Q: The target is a PIN domain nuclease from Actinomycetes: MRLLVDSHVLLWLLYEPERIGPDAIRAIEQSESVAVSVASLWELTLKHRAGKLLPAPTELAEGIDALALDELPLLRRHVVAMRDVVLPHGDPFDAVLIAQAQSEARTFVTADRMLIASRYEAIDVRR

The starting antibody Fv, numbered sequentially along each chain, is: VH: QITLKESGPTLVKPTQTLTLTCTFSGFSLTQSGMAMSWIRQPPGKALEWLALIYWDDSTRNNPSLKSRLTVTKDTSKNQVVLTMTNMDPVDTATYYCARAHLFFSFDYWGQGTLVTVSS VL: DIQMTQSPSSLSTSVGDRVTITCRASQGIDTFLAWYQQKPGKAPKLLIYEAYILQSGVASRFSGSGSGTDFTFTISSLQPEDVATYFCQQYDDFPLTFGQGTKLEIK

In silico complex, binder last:
């Protein structure tokens, strides 16, 4: 199984790993790859620049490297695929992550109950 | 296990200086992404944010109280200290310390301490 | 300062009912909003942050939604232990500000 984590799951992996549920830990441990999208680092960088997120982007990038997470670049095919993504809320970062997960045959990992209840395959990080 | 506890005087006379100490355990305020805050609640009223101190020693004070508030920390003792000058009966409230981690929502709170300002 | 206005100010419903509380910001705050529960004589407890993310250890019957200026907090099926006052809080800009609270009671 190849995984793609969202920005909040990245923050939990880096700073609050105890929030990750036992089923999710097992899925991560059994996975071939756990990726973080450049789109997620972009989102978190925007929040930090706005004064909303405490850790600096350079710390986040260093943490990604220390955990040996795979980087998923944002490619044209991911952006085009967003056209077909329908989400209950209009968060463009969630939309691009779902598009990337489908395009790259990765299973999305999230704590967002609306995404977990959606048509898109997702692992609940709390379980 | 994360815990926070406020300590200090419960009765203060008008014009005196209030000093409250928050003692915490289960985390370090030297970790990036951490801040400690003081928040008060007058009896029967809404919460009012007072001040923050960050892991890097920088601070933010509520502008309505700016010259009255000083927040410091002692990371070797796991303590954050609020000093508030020129107390007045309108400052009677329960005073809380609370932790912010990653975002400025407060995930852990102390039990609170009621401070009465009365002649 | 950003003003947070809650509605209703008090609410009395039955066990098992769906409860909805709203919070309105005086300006756009994106999703930088938290919800708290406070029981008499106790400190607030964080339930939800980022408008819709459930804090760890919080029961799944609690949920939040909204962005911009209008936010909703929902209890899907009211339990006796949910009797409390509920507050929203914005963290889009300093000073951090709280709603006046919604007192929830059981009929």
């Amino acid at each position: 199984m190849r995984l793609l984590v969202d920005s909040h799951v990245l923050l939990w992996l880096l700073y609050e790993p105890e929030r990750i549920g036992p089923d999710a830990i097992r899925a991560i441990e059994q996975s071939e790859s756990v990726a973080v999208s450049v789109a997620s680092l972009w989102e978190l960088t925007l929040k930090h620049r706005a004064g909303k997120l405490l850790p600096a982007p350079t710390e986040l990038a260093e943490g990604i490297d220390a955990l040996a997470l795979d980087e998923l670049p944002l490619l044209r095919r991911h952006v085009v695929a967003m056209r077909d993504v329908v989400l209950p809320h209009g968060d463009p970062f969630d939309a691009v992550l779902i598009a990337q997960a489908q395009s790259e045959a990765r299973t999305f990992v999230t704590a967002d109950r609306m995404l977990i209840a959606s048509r898109y395959e997702a692992i609940d990080v709390r379980r | 296990q994360i815990t926070l506890k406020e300590s200090g005087p419960t009765l203060v006379k008008p014009t005196q200086t209030l000093t409250l100490t928050c003692t915490f355990s289960g985390f370090s305020l030297t970790q990036s992404g951490m801040a400690m805050s003081w928040i008060r609640q007058p009896p029967g009223k809404a919460l009012e944010w007072l001040a923050l101190i960050y892991w890097d020693d920088s601070t933010r004070n509520n502008p309505s109280l700016k010259s009255r508030l000083t927040v410091t920390k002692d990371t070797s003792k796991n303590q954050v200290v609020l000093t508030m000058t020129n107390m007045d009966p309108v400052d009677t409230a329960t005073y809380y310390c609370a932790r912010a981690h990653l975002f400025f929502s407060f995930d852990y709170w102390g039990q609170g301490t009621l401070v009465t300002v009365s002649s | 300062d950003i003003q947070m206005t809650q509605s209703p100010s008090s609410l009395s419903t039955s066990v098992g009912d769906r409860v909805t509380i709203t919070c309105r910001a005086s300006q756009g705050i994106d999703t930088f909003l938290a919800w708290y529960q406070q029981k008499p004589g106790k400190a607030p407890k964080l339930l939800i942050y980022e408008a819709y993310i459930l804090q760890s250890g919080v029961a799944s019957r609690f949920s939040g939604s909204g962005s911009g200026t209008d936010f909703t907090f929902t209890i899907s099926s009211l339990q006796p232990e949910d009797v409390a006052t509920y507050f929203c809080q914005q963290y889009d800009d300093f000073p951090l500000t709280f709603g006046q609270g919604t007192k929830l009671e059981i009929k």

A: Every structure and binding effect described here is computed, not measured.

Q: What does L to K at heavy-chain position 102 do?

A: It is predicted to impair binding severely. The leucine rests against target L11, Y15 and P55, and its backbone hydrogen-bonds to that of target L54. The lysine variant cannot be placed reliably, but this largely nonpolar patch probably accommodates a charge poorly.

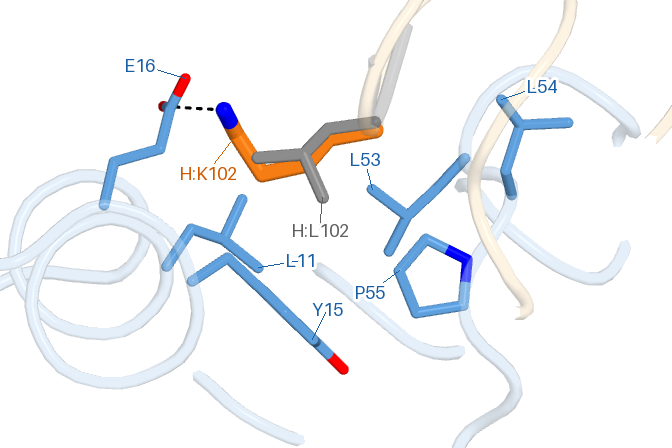
Heavy-chain L (gray) to K (orange) at position 102, with target L11, Y15, L54 and P55 in blue. In every panel, a dashed line is a polar contact in that particular model; the text counts only contacts that most of the models share.

Q: And R to N at heavy-chain position 99?

A: Predicted binding is about the same, so the parent, the best design so far, stays. Arginine's salt bridge to target E16 disappears, as does the hydrogen bond from heavy-chain H101 to that residue, and asparagine makes no lasting contact. Those polar links appear dispensable.

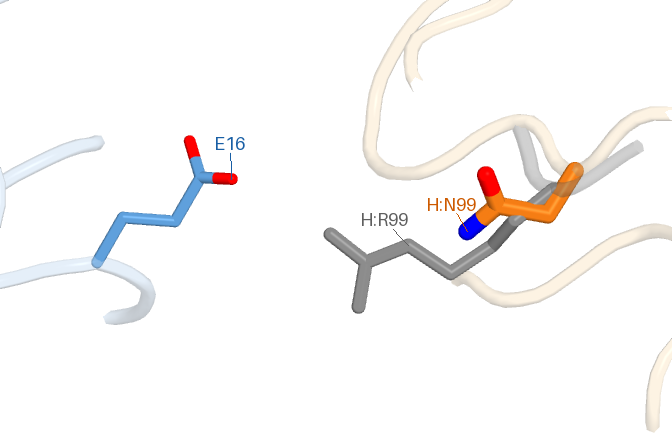
Heavy-chain R to N at position 99, with target E16.

Q: What about L to F at heavy-chain position 102, with Y to F at light-chain position 49?

A: The calculation is indifferent, and neither swap is kept. Heavy-chain F102 retains leucine's contacts and adds target E16. Light-chain F49, lacking a hydroxyl, gives up the hydrogen bond to target W12 and leans on target H8. Another large hydrophobic residue seems acceptable at 102, at least in this pairing.

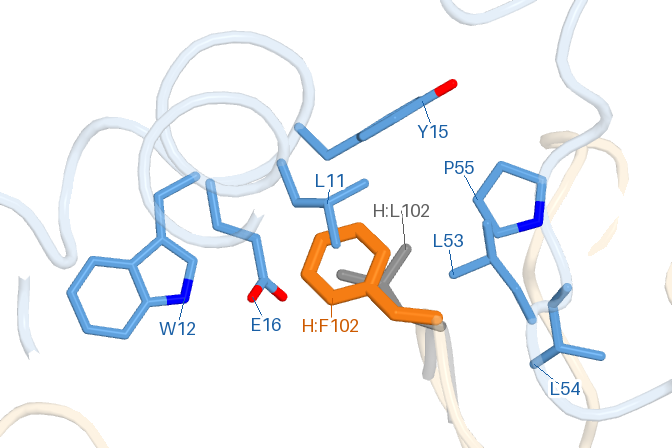
Heavy-chain L to F at position 102, with target L11, Y15, E16 and P55.

Q: How does F to D at heavy-chain position 104 fare?

A: Predicted affinity is lower. The phenylalanine lies against target L54, and a carboxylate is presumably a poor partner for that leucine, though the variant's geometry is uncertain.

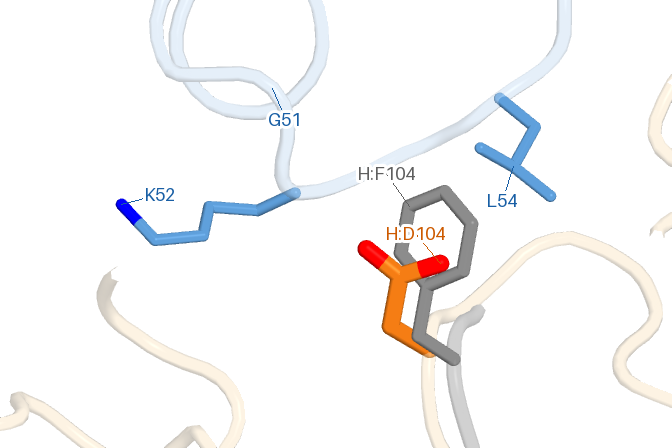
Heavy-chain F to D at position 104, with target G51, K52 and L54.

Q: Suppose the light chain takes F to K at position 32 and Y to N at position 91?

A: The pair is strongly disfavored by the calculation. Light-chain F32 sits against target K47 and K52, while light-chain Y91 only grazes the latter. No dependable arrangement emerges for the variant. A lysine beside two target lysines may be repelled, but neither swap is tested alone.

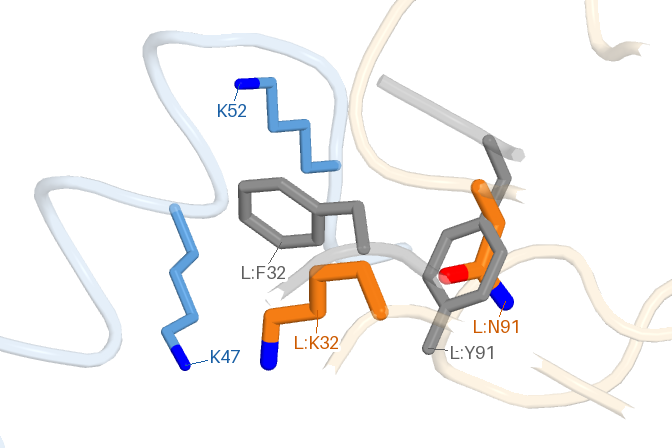
Light-chain F to K at position 32 and Y to N at position 91, with target K47 and K52.

Q: What comes of F to H at heavy-chain position 103?

A: Predicted affinity hardly moves, and the parent stays. Phenylalanine nestles against target H8, L11 and L53, whereas histidine just brushes target K52 and L54. Light-chain E50 gains a hydrogen bond to target H8, which may offset the lost packing.

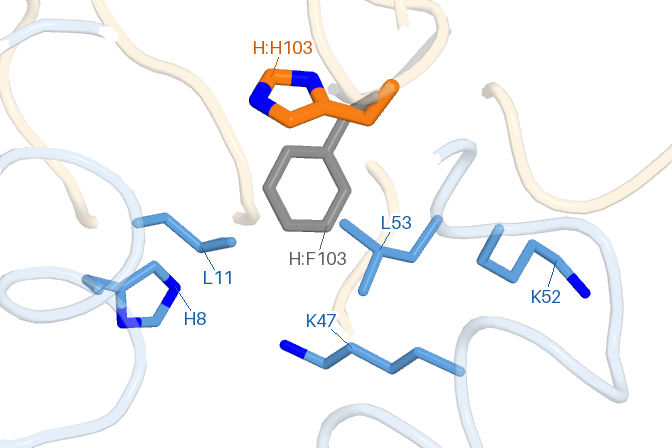
Heavy-chain F to H at position 103, with target H8, L11, K52 and L53.

Q: And two heavy-chain swaps, H to L at position 101 and L to D at position 102?

A: Predicted binding is much weaker. In the parent, heavy-chain H101 touches target Y15 and hydrogen-bonds to target E16; the variant's contacts cannot be assigned. As with lysine, charge at 102 is a plausible cause, although the swap at 101 may contribute.

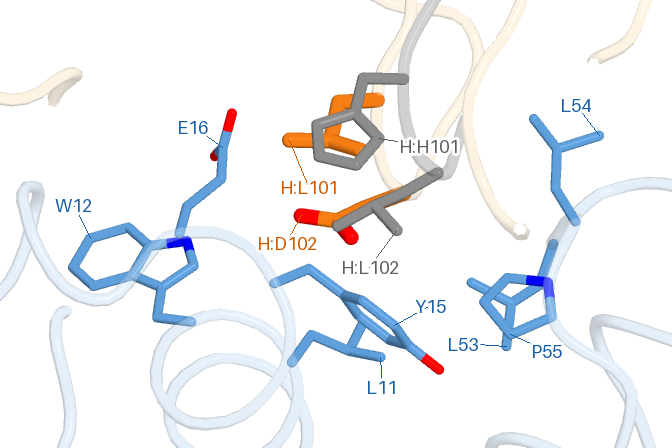
Heavy-chain H to L at position 101 and L to D at position 102, with target L11, Y15, E16 and P55.

Q: What about F to P at heavy-chain position 104?

A: This is predicted to improve binding, and the variant becomes the parent. Packing shifts from target L54 to K52, and light-chain F94 meets target G51. Proline may hold the CDR-H3 loop in a suitable shape while staying nonpolar, unlike aspartate. The gain comes despite lost salt bridges from heavy-chain R99 and D107 to target E16 and R19, respectively.

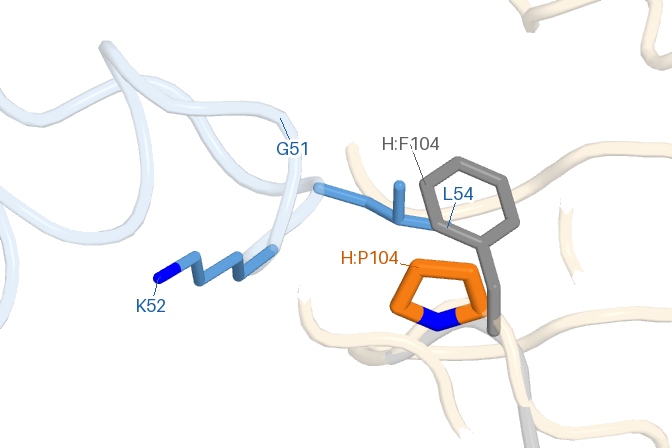
Heavy-chain F to P at position 104, with target G51, K52 and L54.

Q: What does G to A at heavy-chain position 33 do?

A: Predicted affinity is higher, so the swap is carried forward. This CDR-H1 glycine scarcely reaches target L54 and P55, while alanine settles against target Y15 and P55. Heavy-chain A35 also meets target L54. The added methyl probably fills a small nonpolar gap.

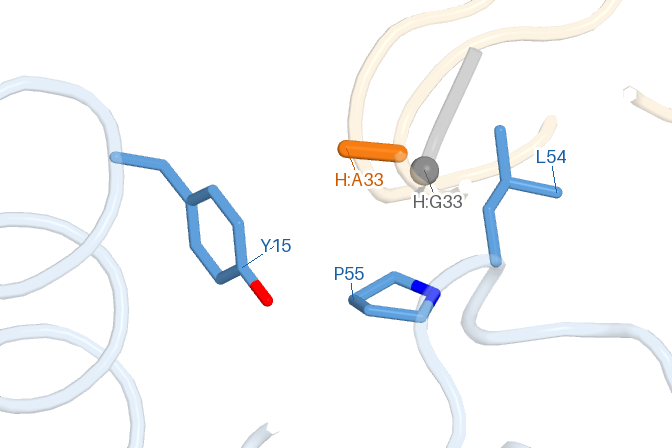
Heavy-chain G to A at position 33, with target Y15, L54 and P55.

Q: This round pairs F to L at heavy-chain position 103 with Y to S at light-chain position 91. What happens?

A: Together they are predicted to diminish binding. Heavy-chain 103 goes from packing against target L11 and L53 to skimming target K52, L53 and L54. Light-chain 91 has only marginal contact with target K52 either way. Since histidine also loosens packing at 103 without penalty, the contacts do not fully explain this result.

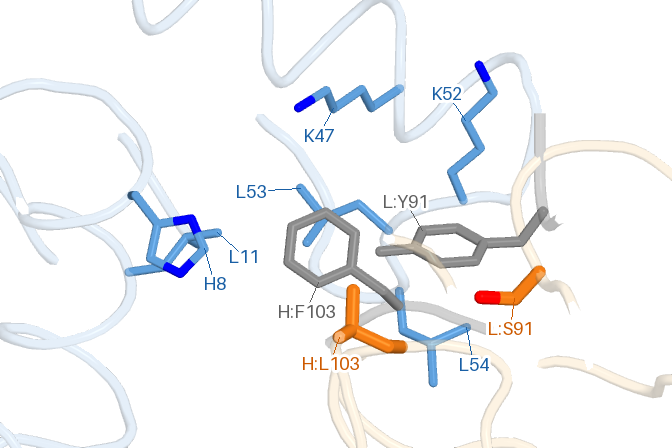
Heavy-chain F to L at position 103 and light-chain Y to S at position 91, with target L11, K52 and L53.

Q: How about H to F at heavy-chain position 101, with I to Y at light-chain position 53?

A: The pair is predicted to boost binding, and both swaps join the parent. Heavy-chain F101 still lies against target E16, without histidine's hydrogen bond. Light-chain Y53, in CDR-L2, keeps isoleucine's contacts with target H8 and W12 and extends to A111. Heavy-chain S32 gains a hydrogen bond to the backbone of target A56. Broader aromatic packing may help, but the credit cannot be divided.

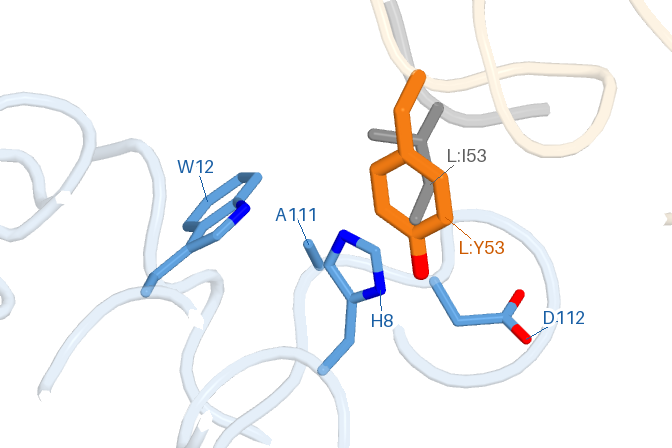
Light-chain I to Y at position 53, with target H8, W12 and A111.

Q: And in the light chain, Y to W at position 49 with D to W at position 92?

A: Predicted binding is weaker. Light-chain W49 presses against target H8, W12 and R19 but lacks tyrosine's hydrogen bond to W12. Light-chain W92 has a backbone hydrogen bond to target K52 in place of aspartate's salt bridge, and light-chain F32 loses contact with that lysine. A looser hold on it, or the added bulk, could be responsible.

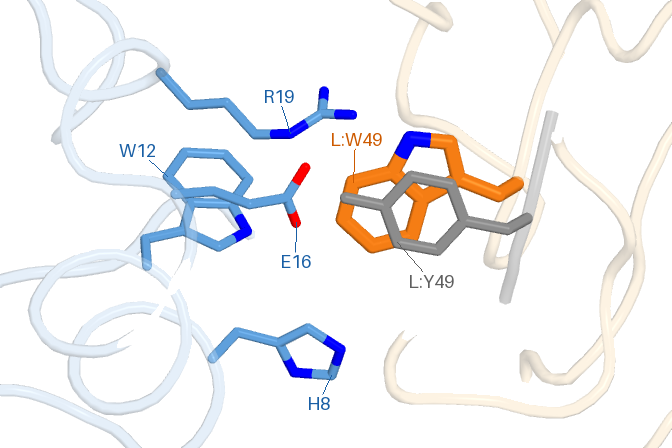
Light-chain Y to W at position 49, with target H8, W12 and R19.

Q: What follows from L to G at heavy-chain position 102, with Y to M at light-chain position 53?

A: Predicted affinity is far lower. Glycine keeps the backbone hydrogen bond to target L54 but loses leucine's packing against target Y15, E16 and P55. Methionine retains target H8 and A111, exchanging W12 for D112. The missing side chain at 102 fits earlier rounds as a cause, though methionine may share the blame.

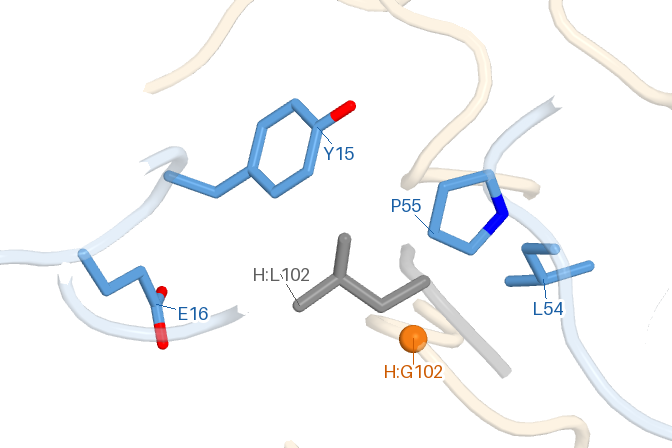
Heavy-chain L to G at position 102, with target Y15, E16, L54 and P55.

Q: What about Y to K at light-chain position 49?

A: Predicted binding is essentially unchanged, so tyrosine stays. This framework position loses its hydrogen bond to target W12 and forms a salt bridge with target E16, but its charge lies near the positive target R19. These effects may cancel.

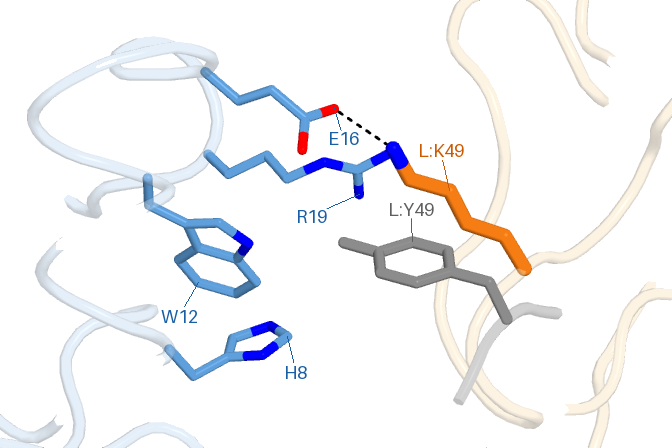
Light-chain Y to K at position 49, with target W12, E16 and R19.

Q: And L to E at light-chain position 54?

A: The calculation shows no real preference, and the parent stands. The backbone hydrogen bond to target R19 persists, and glutamate adds a salt bridge to target R113. That bridge may only repay the cost of shedding water from both charges.

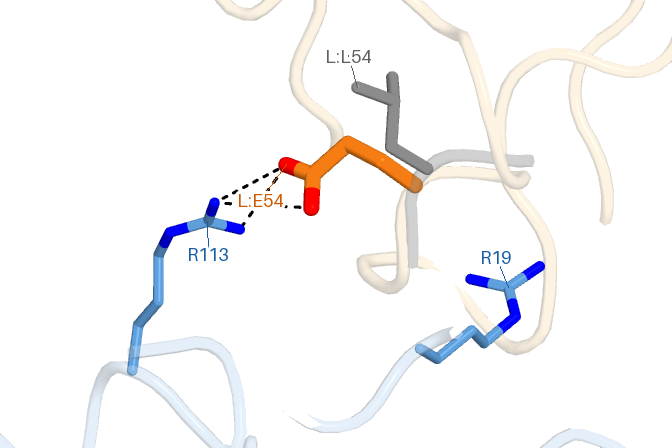
Light-chain L to E at position 54, with target R19 and R113.

Q: Which design comes out best overall?

A: It carries heavy-chain G to A at position 33, H to F at position 101 and F to P at position 104, plus light-chain I to Y at position 53. Its predicted binding is far stronger than the starting design's, and its interface is modelled with confidence.

Its sequence is: VH: QITLKESGPTLVKPTQTLTLTCTFSGFSLTQSAMAMSWIRQPPGKALEWLALIYWDDSTRNNPSLKSRLTVTKDTSKNQVVLTMTNMDPVDTATYYCARAFLFPSFDYWGQGTLVTVSS VL: DIQMTQSPSSLSTSVGDRVTITCRASQGIDTFLAWYQQKPGKAPKLLIYEAYYLQSGVASRFSGSGSGTDFTFTISSLQPEDVATYFCQQYDDFPLTFGQGTKLEIK

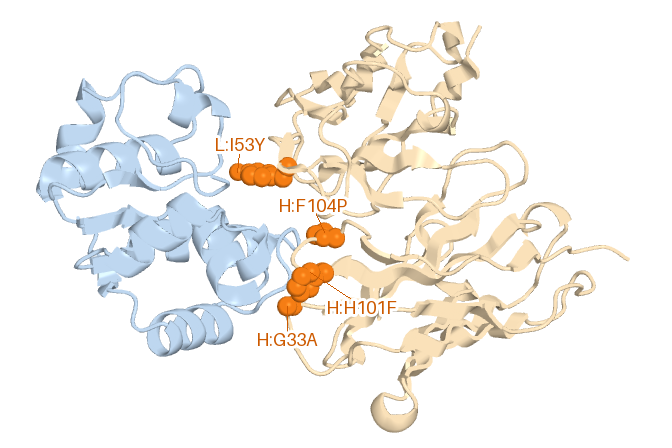
The whole final complex, with the target pale blue, the binder pale orange and side chains that differ from the start as orange spheres.

Q: What does this target want from a binder?

A: The predictions favor a nonpolar CDR-H3, centered on a large hydrophobic residue at heavy-chain 102 that covers target Y15 and P55 and pairs its backbone with target L54. Around it, they favor heavy-chain alanine at 33 and proline at 104, and accept phenylalanine or histidine at 103. Heavy-chain F101 and light-chain Y53 are favored as a pair. In the best model, light-chain F32, E50 and D92 meet target K47 and K52 with a ring and complementary charges.

The calculation disfavors charge at heavy-chain 102 and aspartate at 104. Paired swaps also caution against glycine at heavy-chain 102 and, in the light chain, lysine at 32, small polar residues at 91, and tryptophans at 49 and 92. Salt bridges to target E16, R19 or R113 appear to add little predicted affinity.